# Side-chain variants of a minibinder against citrate lyase acyl carrier protein

The target was the bacterial citrate lyase acyl carrier protein.

Target sequence: MEIQKSAIAGTLESSDAQVTVGPGTDGIELAVESSVMNQYGRAIRRTVLATLERLGVTAARVQVVDKGALDCTIKARVECAVFRSAGASAKDVPWGGVVR

Starting minibinder sequence: GSHIYGGILDVTKFDEDNKEEVKKVIRDFLKKNVPKVDIDKVIEITIKLLIELKKRNPKKKKVSIKKIIADGLYIYSEEIGNSYYVKYLFNLIN

Computed backbone of the complex, before any changes:
Amino acid sequence: MEIQKSAIAGTLESSDAQVTVGPGTDGIELAVESSVMNQYGRAIRRTVLATLERLGVTAARVQVVDKGALDCTIKARVECAVFRSAGASAKDVPWGGVVR
Amino acid sequence: GSHIYGGILDVTKFDEDNKEEVKKVIRDFLKKNVPKVDIDKVIEITIKLLIELKKRNPKKKKVSIKKIIADGLYIYSEEIGNSYYVKYLFNLIN
């Protein structure tokens, strides 16, 4: 999936994560800031990278500002940001990735 | 007293005593806004998320009902492999 523009999903509220996805040239540039970095930083990175791989994103700049979000919350925000950044609309894009 | 006000849930007060009230709020939202979903399954998932949220973030006091339902619906859509319901996430996630 090709990232065409920068887009955001999520908020900086407690227990949320704000994910920004923008165009990249080669590979994934991932920056993570988290209020629980010492305990969950590696798990956050793993979750984000796995989600991008499942969605077929091979080039992107991704920023995650995590305020203690659950892993599923992070996944949902990454997926939403990716589809927004690929120019998706609610009508045209199969969310969930794999079943299309 | 109600611990749900203006679409906001006080997570610190979520317990077995008010679980059925929370389920009813989720059910009413899904009936109105997400037609043809397996409502009972989404409620089950969403309640599990609330329990985990309370456990992981014990000082978290407020969560948007729309936000937690969006997360529950995301898991539901992932489990059934069906993108139809994902379009509602696009409108629920800020």

All structures and binding effects were predicted by computation, and none was measured experimentally.

## 1. E78K

The E78K swap, in the binder's third helix, was predicted to be strongly advantageous over the starting design. Glu78 had formed a salt bridge with target Lys75, whereas Lys78 paired with target Glu79, despite lying near the like charge of target Arg54. Elsewhere, binder Leu49 gained packing on target Leu70, and binder Leu53 on target Ser15, while binder Lys60 lost its contacts with target Ser14 and Ser15. Pairing with the target's carboxylate probably suited this position better, although the distant shifts may have contributed. This variant became the parent.

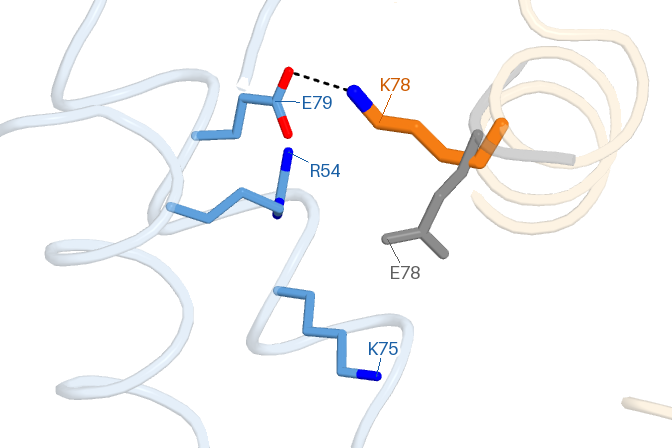
E78K with target Arg54, Lys75 and Glu79, showing the old side chain in gray, the new one in orange and target residues in blue. Each close-up shows one of several predicted models, with close polar atoms joined by dashes; the text counts only contacts that most of the models share.

## 2. Y74W

Also in helix 3, Y74W was computed to be unfavorable relative to the parent. Binder Tyr74 had hydrogen-bonded to target Arg54 and Glu79 while resting against Lys75, Ala76 and Glu79. Tryptophan preserved much of this, but lost the bond to Arg54 and the packing on Glu79. A tyrosine hydroxyl can both donate and accept hydrogen bonds, whereas the indole NH only donates, which may explain the difference. Tyr74 was retained.

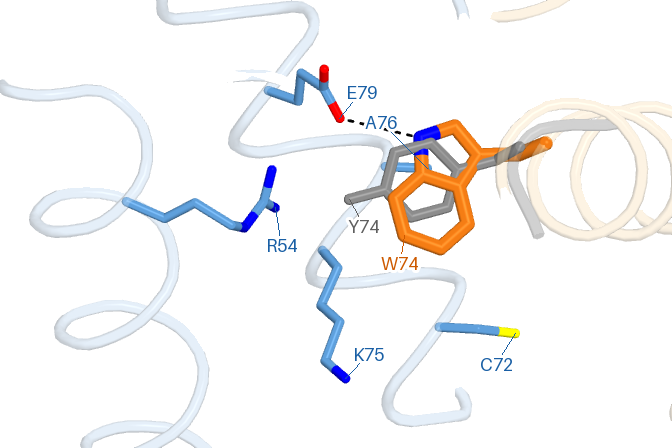
Y74W beside target Arg54, Lys75, Ala76 and Glu79.

## 3. S83Y

The S83Y variant, altered in helix 4, was predicted to be damaging. Binder Ser83 had made only glancing contact with the target segment from Pro94 to Gly97, and the tyrosine instead brushed target Glu79. Several other contacts disappeared, including a backbone hydrogen bond from binder Ile93 to target Arg84. The large ring seemed to disturb the interface without finding a useful partner, and the swap was dropped.

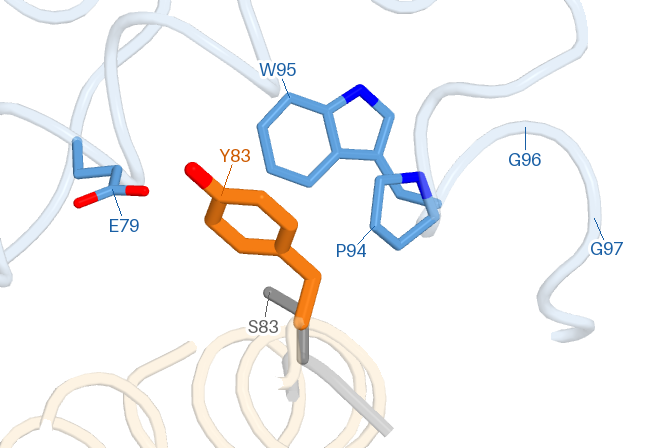
S83Y with target Glu79 and the Pro94 to Gly97 segment.

## 4. S83L

Leucine at the same position, S83L, was also computed to be unfavorable. Like tyrosine, it exchanged light contact with target Pro94 to Gly97 for a marginal approach to Glu79, but this time no contacts were lost elsewhere. The contacts offered little explanation, although both results were consistent with a preference for a small, polar residue. The parent kept Ser83.

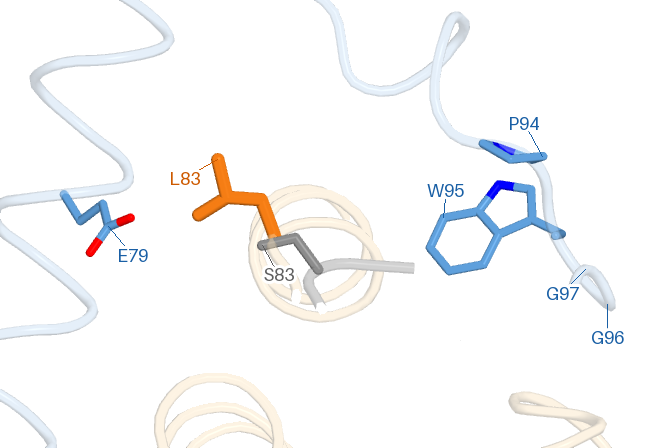
S83L near target Glu79, Pro94, Trp95, Gly96 and Gly97.

## 5. L49P

In helix 2, L49P was predicted to be damaging. Binder Leu49 had packed against target Leu70 and Cys72, which the shorter proline scarcely reached. Binder Val86 also lost its contact with target Trp95. Reduced hydrophobic packing was a likely cause, and proline, which lacks a backbone NH, may also have strained the helix. The swap was not kept.

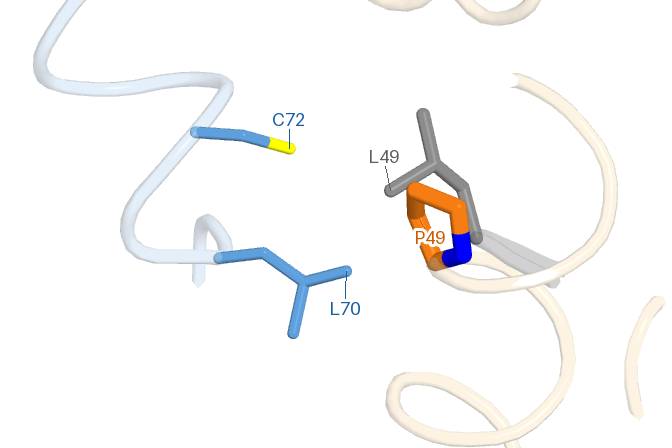
L49P facing target Leu70 and Cys72.

## 6. R56W

The R56W swap in helix 2 was predicted to be tolerated, with essentially no change from the parent. Both arginine and tryptophan lay against target Tyr40 and Leu70, and the hydrogen bond to the target backbone moved from Ala69 to Gly68. Each side chain combines an extended packing surface with an NH donor, which plausibly let one stand in for the other. Arg56 stayed in the binder.

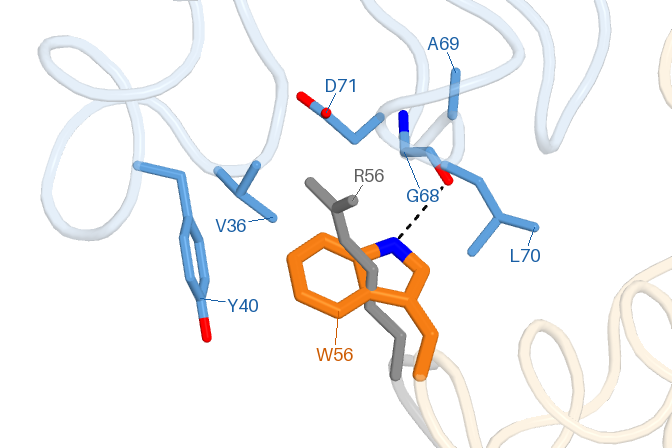
R56W among target Tyr40, Gly68, Ala69 and Leu70.

## 7. K67Y

K67Y, in helix 3, was computed to be unfavorable. In the parent, binder Lys67 formed salt bridges with target Glu13 and Asp16, packed against Asp16 and hydrogen-bonded to Thr11. Tyrosine offered only packing against Thr11. New contacts elsewhere, including those of binder Asn82 and Ser83 with target Gly96, apparently could not offset the removal of a positive charge from this acidic patch. The parent was unchanged.

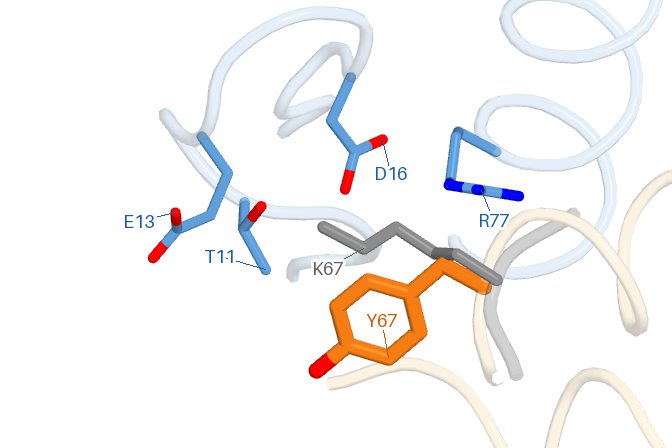
K67Y with target Thr11, Glu13, Asp16 and Arg77.

## 8. I75K

The helix 3 variant I75K was computed to be neutral. Binder Ile75 had rested on target Cys72, while the lysine found no lasting partner. Meanwhile, binder Lys78 gained packing on target Val99, and binder Asn82 and Ser83 engaged target Gly96. Either the isoleucine contact mattered little or these gains balanced its loss. The swap was not carried forward.

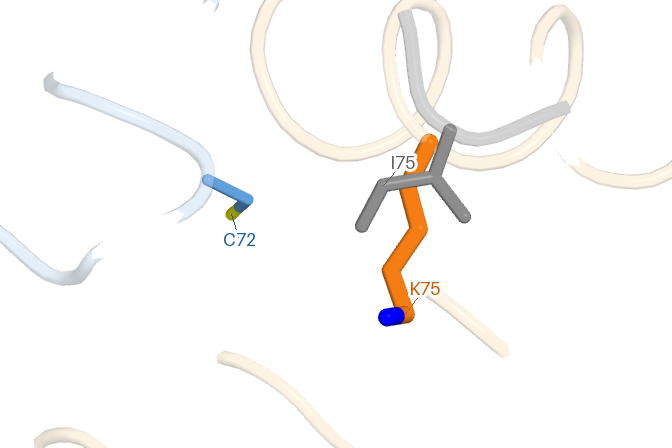
I75K next to target Cys72.

## 9. I93P

In the binder's C-terminal loop, I93P was predicted to be severely damaging. Ile93 had packed against target Ala9, Arg77 and Cys80, and its backbone had hydrogen-bonded to target Arg84. The variant could not be placed reliably on the target, so its contacts were unknown. Proline probably removed hydrophobic reach while restricting the backbone that met Arg84. Ile93 was retained.

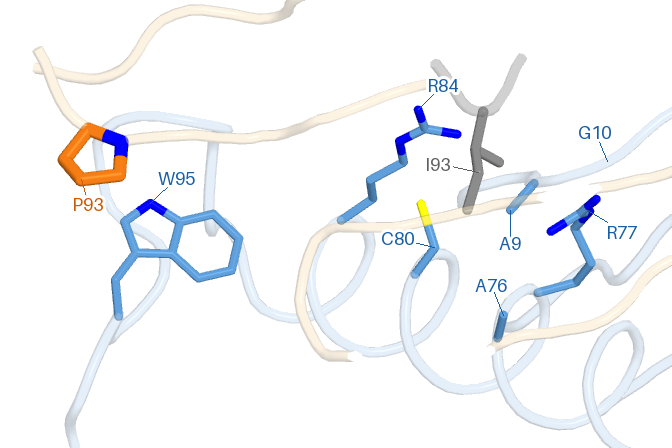
The I93P variant laid onto the parent's pose, with target Ala9, Arg77, Cys80 and Arg84.

## 10. Y74A

Truncating binder Tyr74 with Y74A was computed to be highly unfavorable. No dependable binding arrangement emerged for this variant. A methyl group cannot reproduce the hydrogen bonds to target Arg54 and Glu79, and offers little surface to Lys75 and Ala76. Losing both functions presumably accounted for a larger penalty than that of tryptophan, and the swap was discarded.

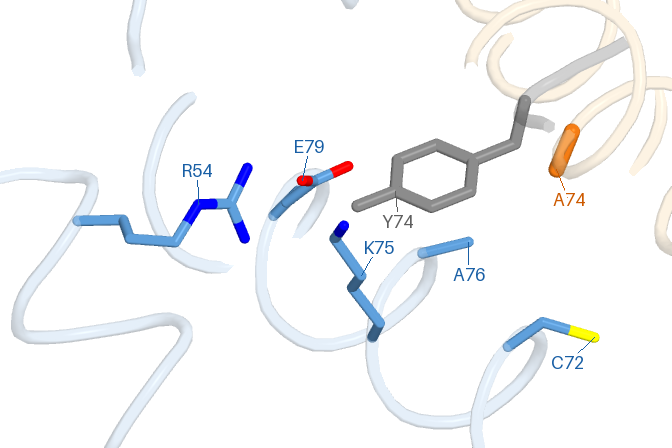
Y74A with target Arg54, Cys72, Lys75, Ala76 and Glu79.

## 11. Y74L

Y74L was likewise predicted to be severely damaging, and the binder's position on the target became uncertain. Leucine supplied more hydrophobic bulk than alanine, but had neither the flat ring that lay against target Lys75 and Ala76 nor a polar group for Arg54 and Glu79. Hydrophobicity alone therefore appeared insufficient. The parent kept its tyrosine.

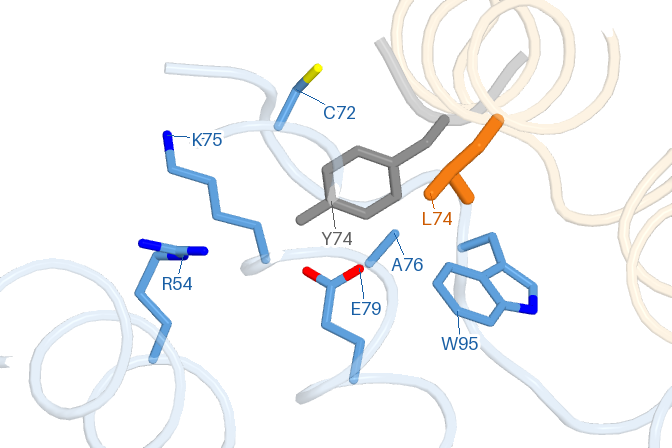
Y74L alongside target Arg54, Lys75, Ala76, Glu79 and Trp95.

## 12. L49E

The L49E swap in helix 2 was computed to be highly unfavorable. Glutamate still lay against target Leu70 and Cys72, just as leucine had, so lost contacts did not explain the result. More likely, it was costly to draw a carboxylate away from water onto a nonpolar patch with no compensating charge. Together with L49P, this suggested a need for a sizeable hydrophobic side chain, and binder Leu49 was kept.

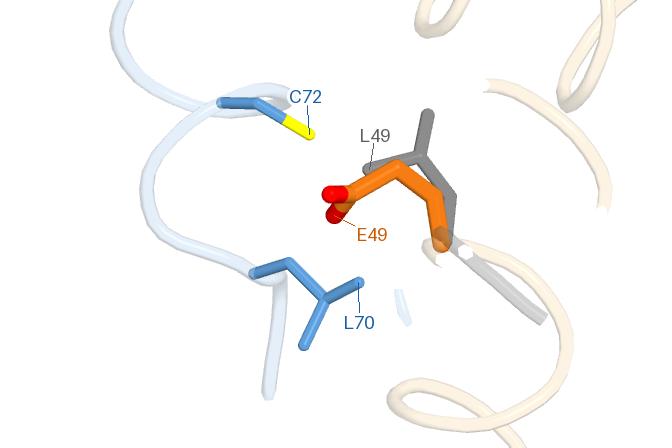
L49E beside target Leu70 and Cys72.

## 13. Y74E

An acidic replacement for binder Tyr74, Y74E, was predicted to be severely damaging. The modelled complex was too uncertain for new contacts to be assigned. Glutamate could in principle pair with target Arg54, but it would also bring a negative charge toward target Glu79, the tyrosine's other hydrogen-bond partner. Loss of the aromatic ring, shared with Y74A and Y74L, may have been reason enough. The variant was set aside.

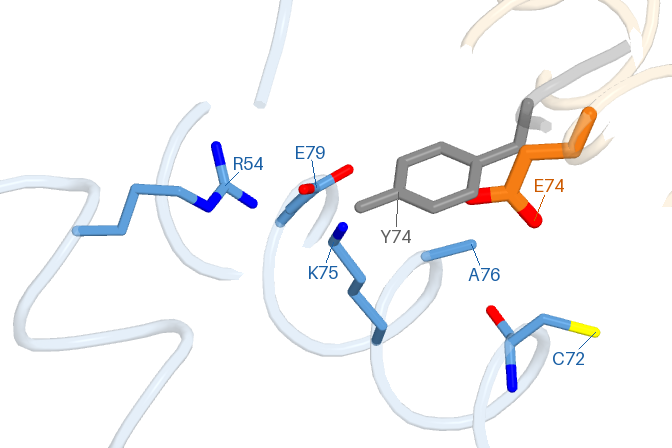
Y74E near target Arg54, Lys75, Ala76 and Glu79.

## 14. S83V

In helix 4, S83V was computed to be unfavorable. Valine grazed only target Gly96 and Gly97, where serine had also approached Pro94 and Trp95, and binder Phe90 lost its packing on target Trp95. Tyrosine, leucine and valine are all bulkier than serine, so a compact hydroxyl side chain seemed better suited to lie beside this target loop. Ser83 remained in the parent.

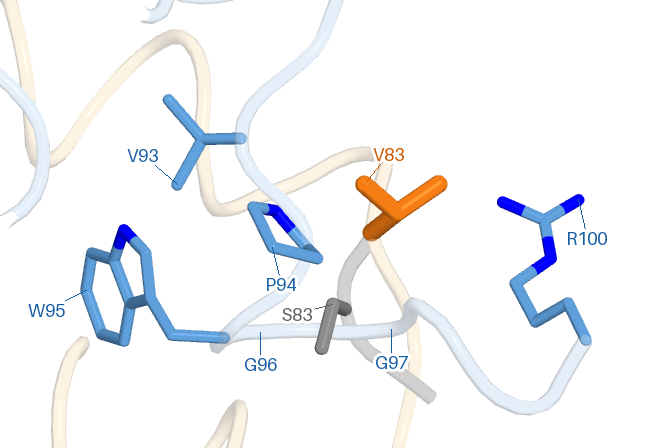
S83V with target Pro94, Trp95, Gly96 and Gly97.

## 15. L53D

The L53D swap in helix 2 was predicted to be advantageous. Binder Leu53 had packed against target Ser15 and Leu70, and aspartate exchanged this packing for a hydrogen bond to Ser15. In the adjoining binder loop, Asn57 and Lys60 also gained hydrogen bonds to that serine, with Lys60 packing against it as well. This small polar network apparently outweighed the lost hydrophobic contact, only one helical turn from where L49E had fared poorly. E78K+L53D became the parent.

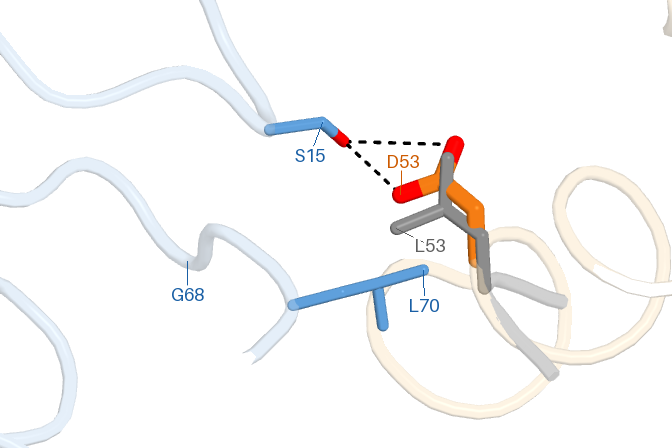
L53D with target Ser15, Gly68 and Leu70.

## 16. V86Y

Against the new parent, V86Y in helix 4 was computed to be favorable. Binder Val86 had contacted only target Trp95. Tyrosine kept that contact, added packing on target Glu79 and Val99, and hydrogen-bonded to Glu79. Nearby, binder Gly81 formed a backbone-to-backbone hydrogen bond with target Val99, and binder Asn82 engaged target Gly96, although binder Ser83 lost packing on Trp95. The longer aromatic side chain appeared to bridge the target helix bearing Glu79 and its C-terminal loop. E78K+L53D+V86Y was carried forward as the parent.

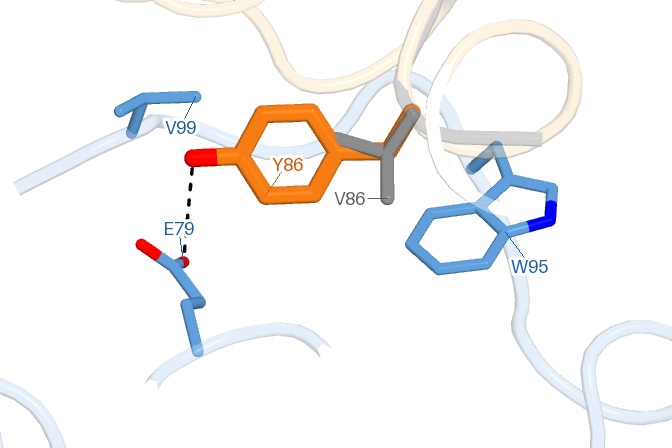
V86Y among target Glu79, Trp95 and Val99.

## 17. S77I

S77I, in helix 3, was predicted to be tolerated, leaving the variant about level with the parent. Binder Ser77 had only skimmed target Val99, and isoleucine made no persistent contact. Binder Ile93 gained packing on target Ala76, while binder Asn82 lost its hydrogen bond to target Gly96 and binder Lys87 its packing on target Trp95. The position seemed peripheral, and the swap was not adopted.

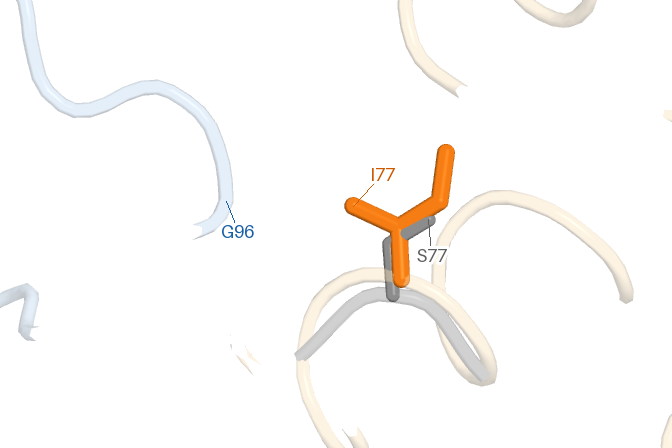
S77I shown with target Gly96.

## 18. Y74I

The Y74I variant was computed to be highly unfavorable, and its orientation on the target was unresolved. In the parent, binder Tyr74 still bonded to target Arg54 and Glu79 and lay against Lys75, Ala76 and Glu79. Branched, nonpolar isoleucine could supply neither the ring nor the hydroxyl, and binder Tyr86 apparently did not compensate despite also reaching Glu79. The parent was retained.

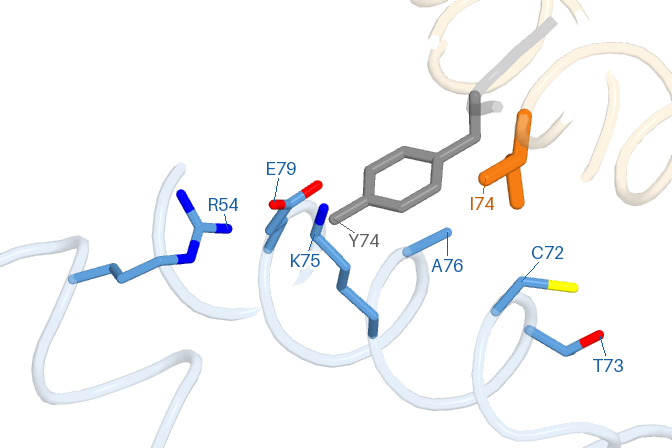
Y74I with target Arg54, Thr73, Lys75, Ala76 and Glu79.

## Final design and interface preferences

The best design was E78K+L53D+V86Y, which was predicted to be strongly advantageous relative to the start and had a confidently modelled interface.

Final sequence: GSHIYGGILDVTKFDEDNKEEVKKVIRDFLKKNVPKVDIDKVIEITIKLLIEDKKRNPKKKKVSIKKIIADGLYIYSKEIGNSYYYKYLFNLIN

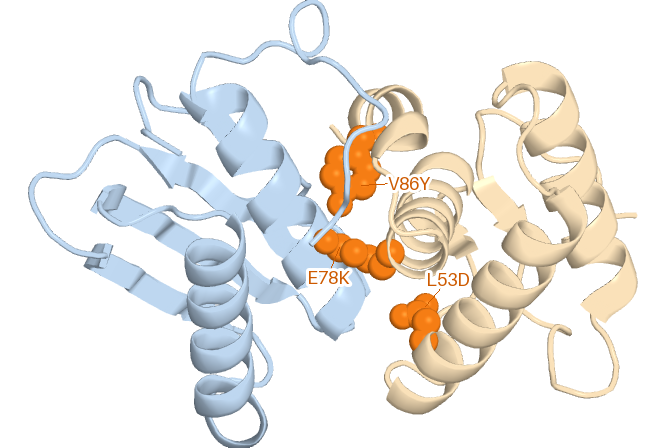
The whole final complex, with the target in pale blue, the binder in pale orange and the side chains of E78K+L53D+V86Y as orange spheres.

The predictions favored a binder that surrounded target Glu79 with complementary side chains: a lysine at binder position 78 for a salt bridge, and tyrosines at 74 and 86 for both packing and hydrogen bonding. Tyr74 appeared central, since tryptophan was unfavorable and every nonaromatic replacement tested was highly so.

Elsewhere, the predictions favored matching the local chemistry. Hydrophobic binder Leu49 suited target Leu70 and Cys72, and binder Ile93 suited the surface around target Ala9 and Cys80. Binder position 67 was better with a positive charge near target Glu13 and Asp16, and position 53 with an aspartate able to hydrogen-bond to target Ser15. Binder position 83 was best left as a small serine, which in the final design bonded to the backbone of target Gly96 and Gly97.

The swaps tested at binder positions 56, 75 and 77 made little computed difference. The predictions weighed against proline at 49 or 93, a carboxylate at 49, tyrosine in place of the charge at 67, added bulk at 83 and, most consistently, loss of the tyrosine at 74.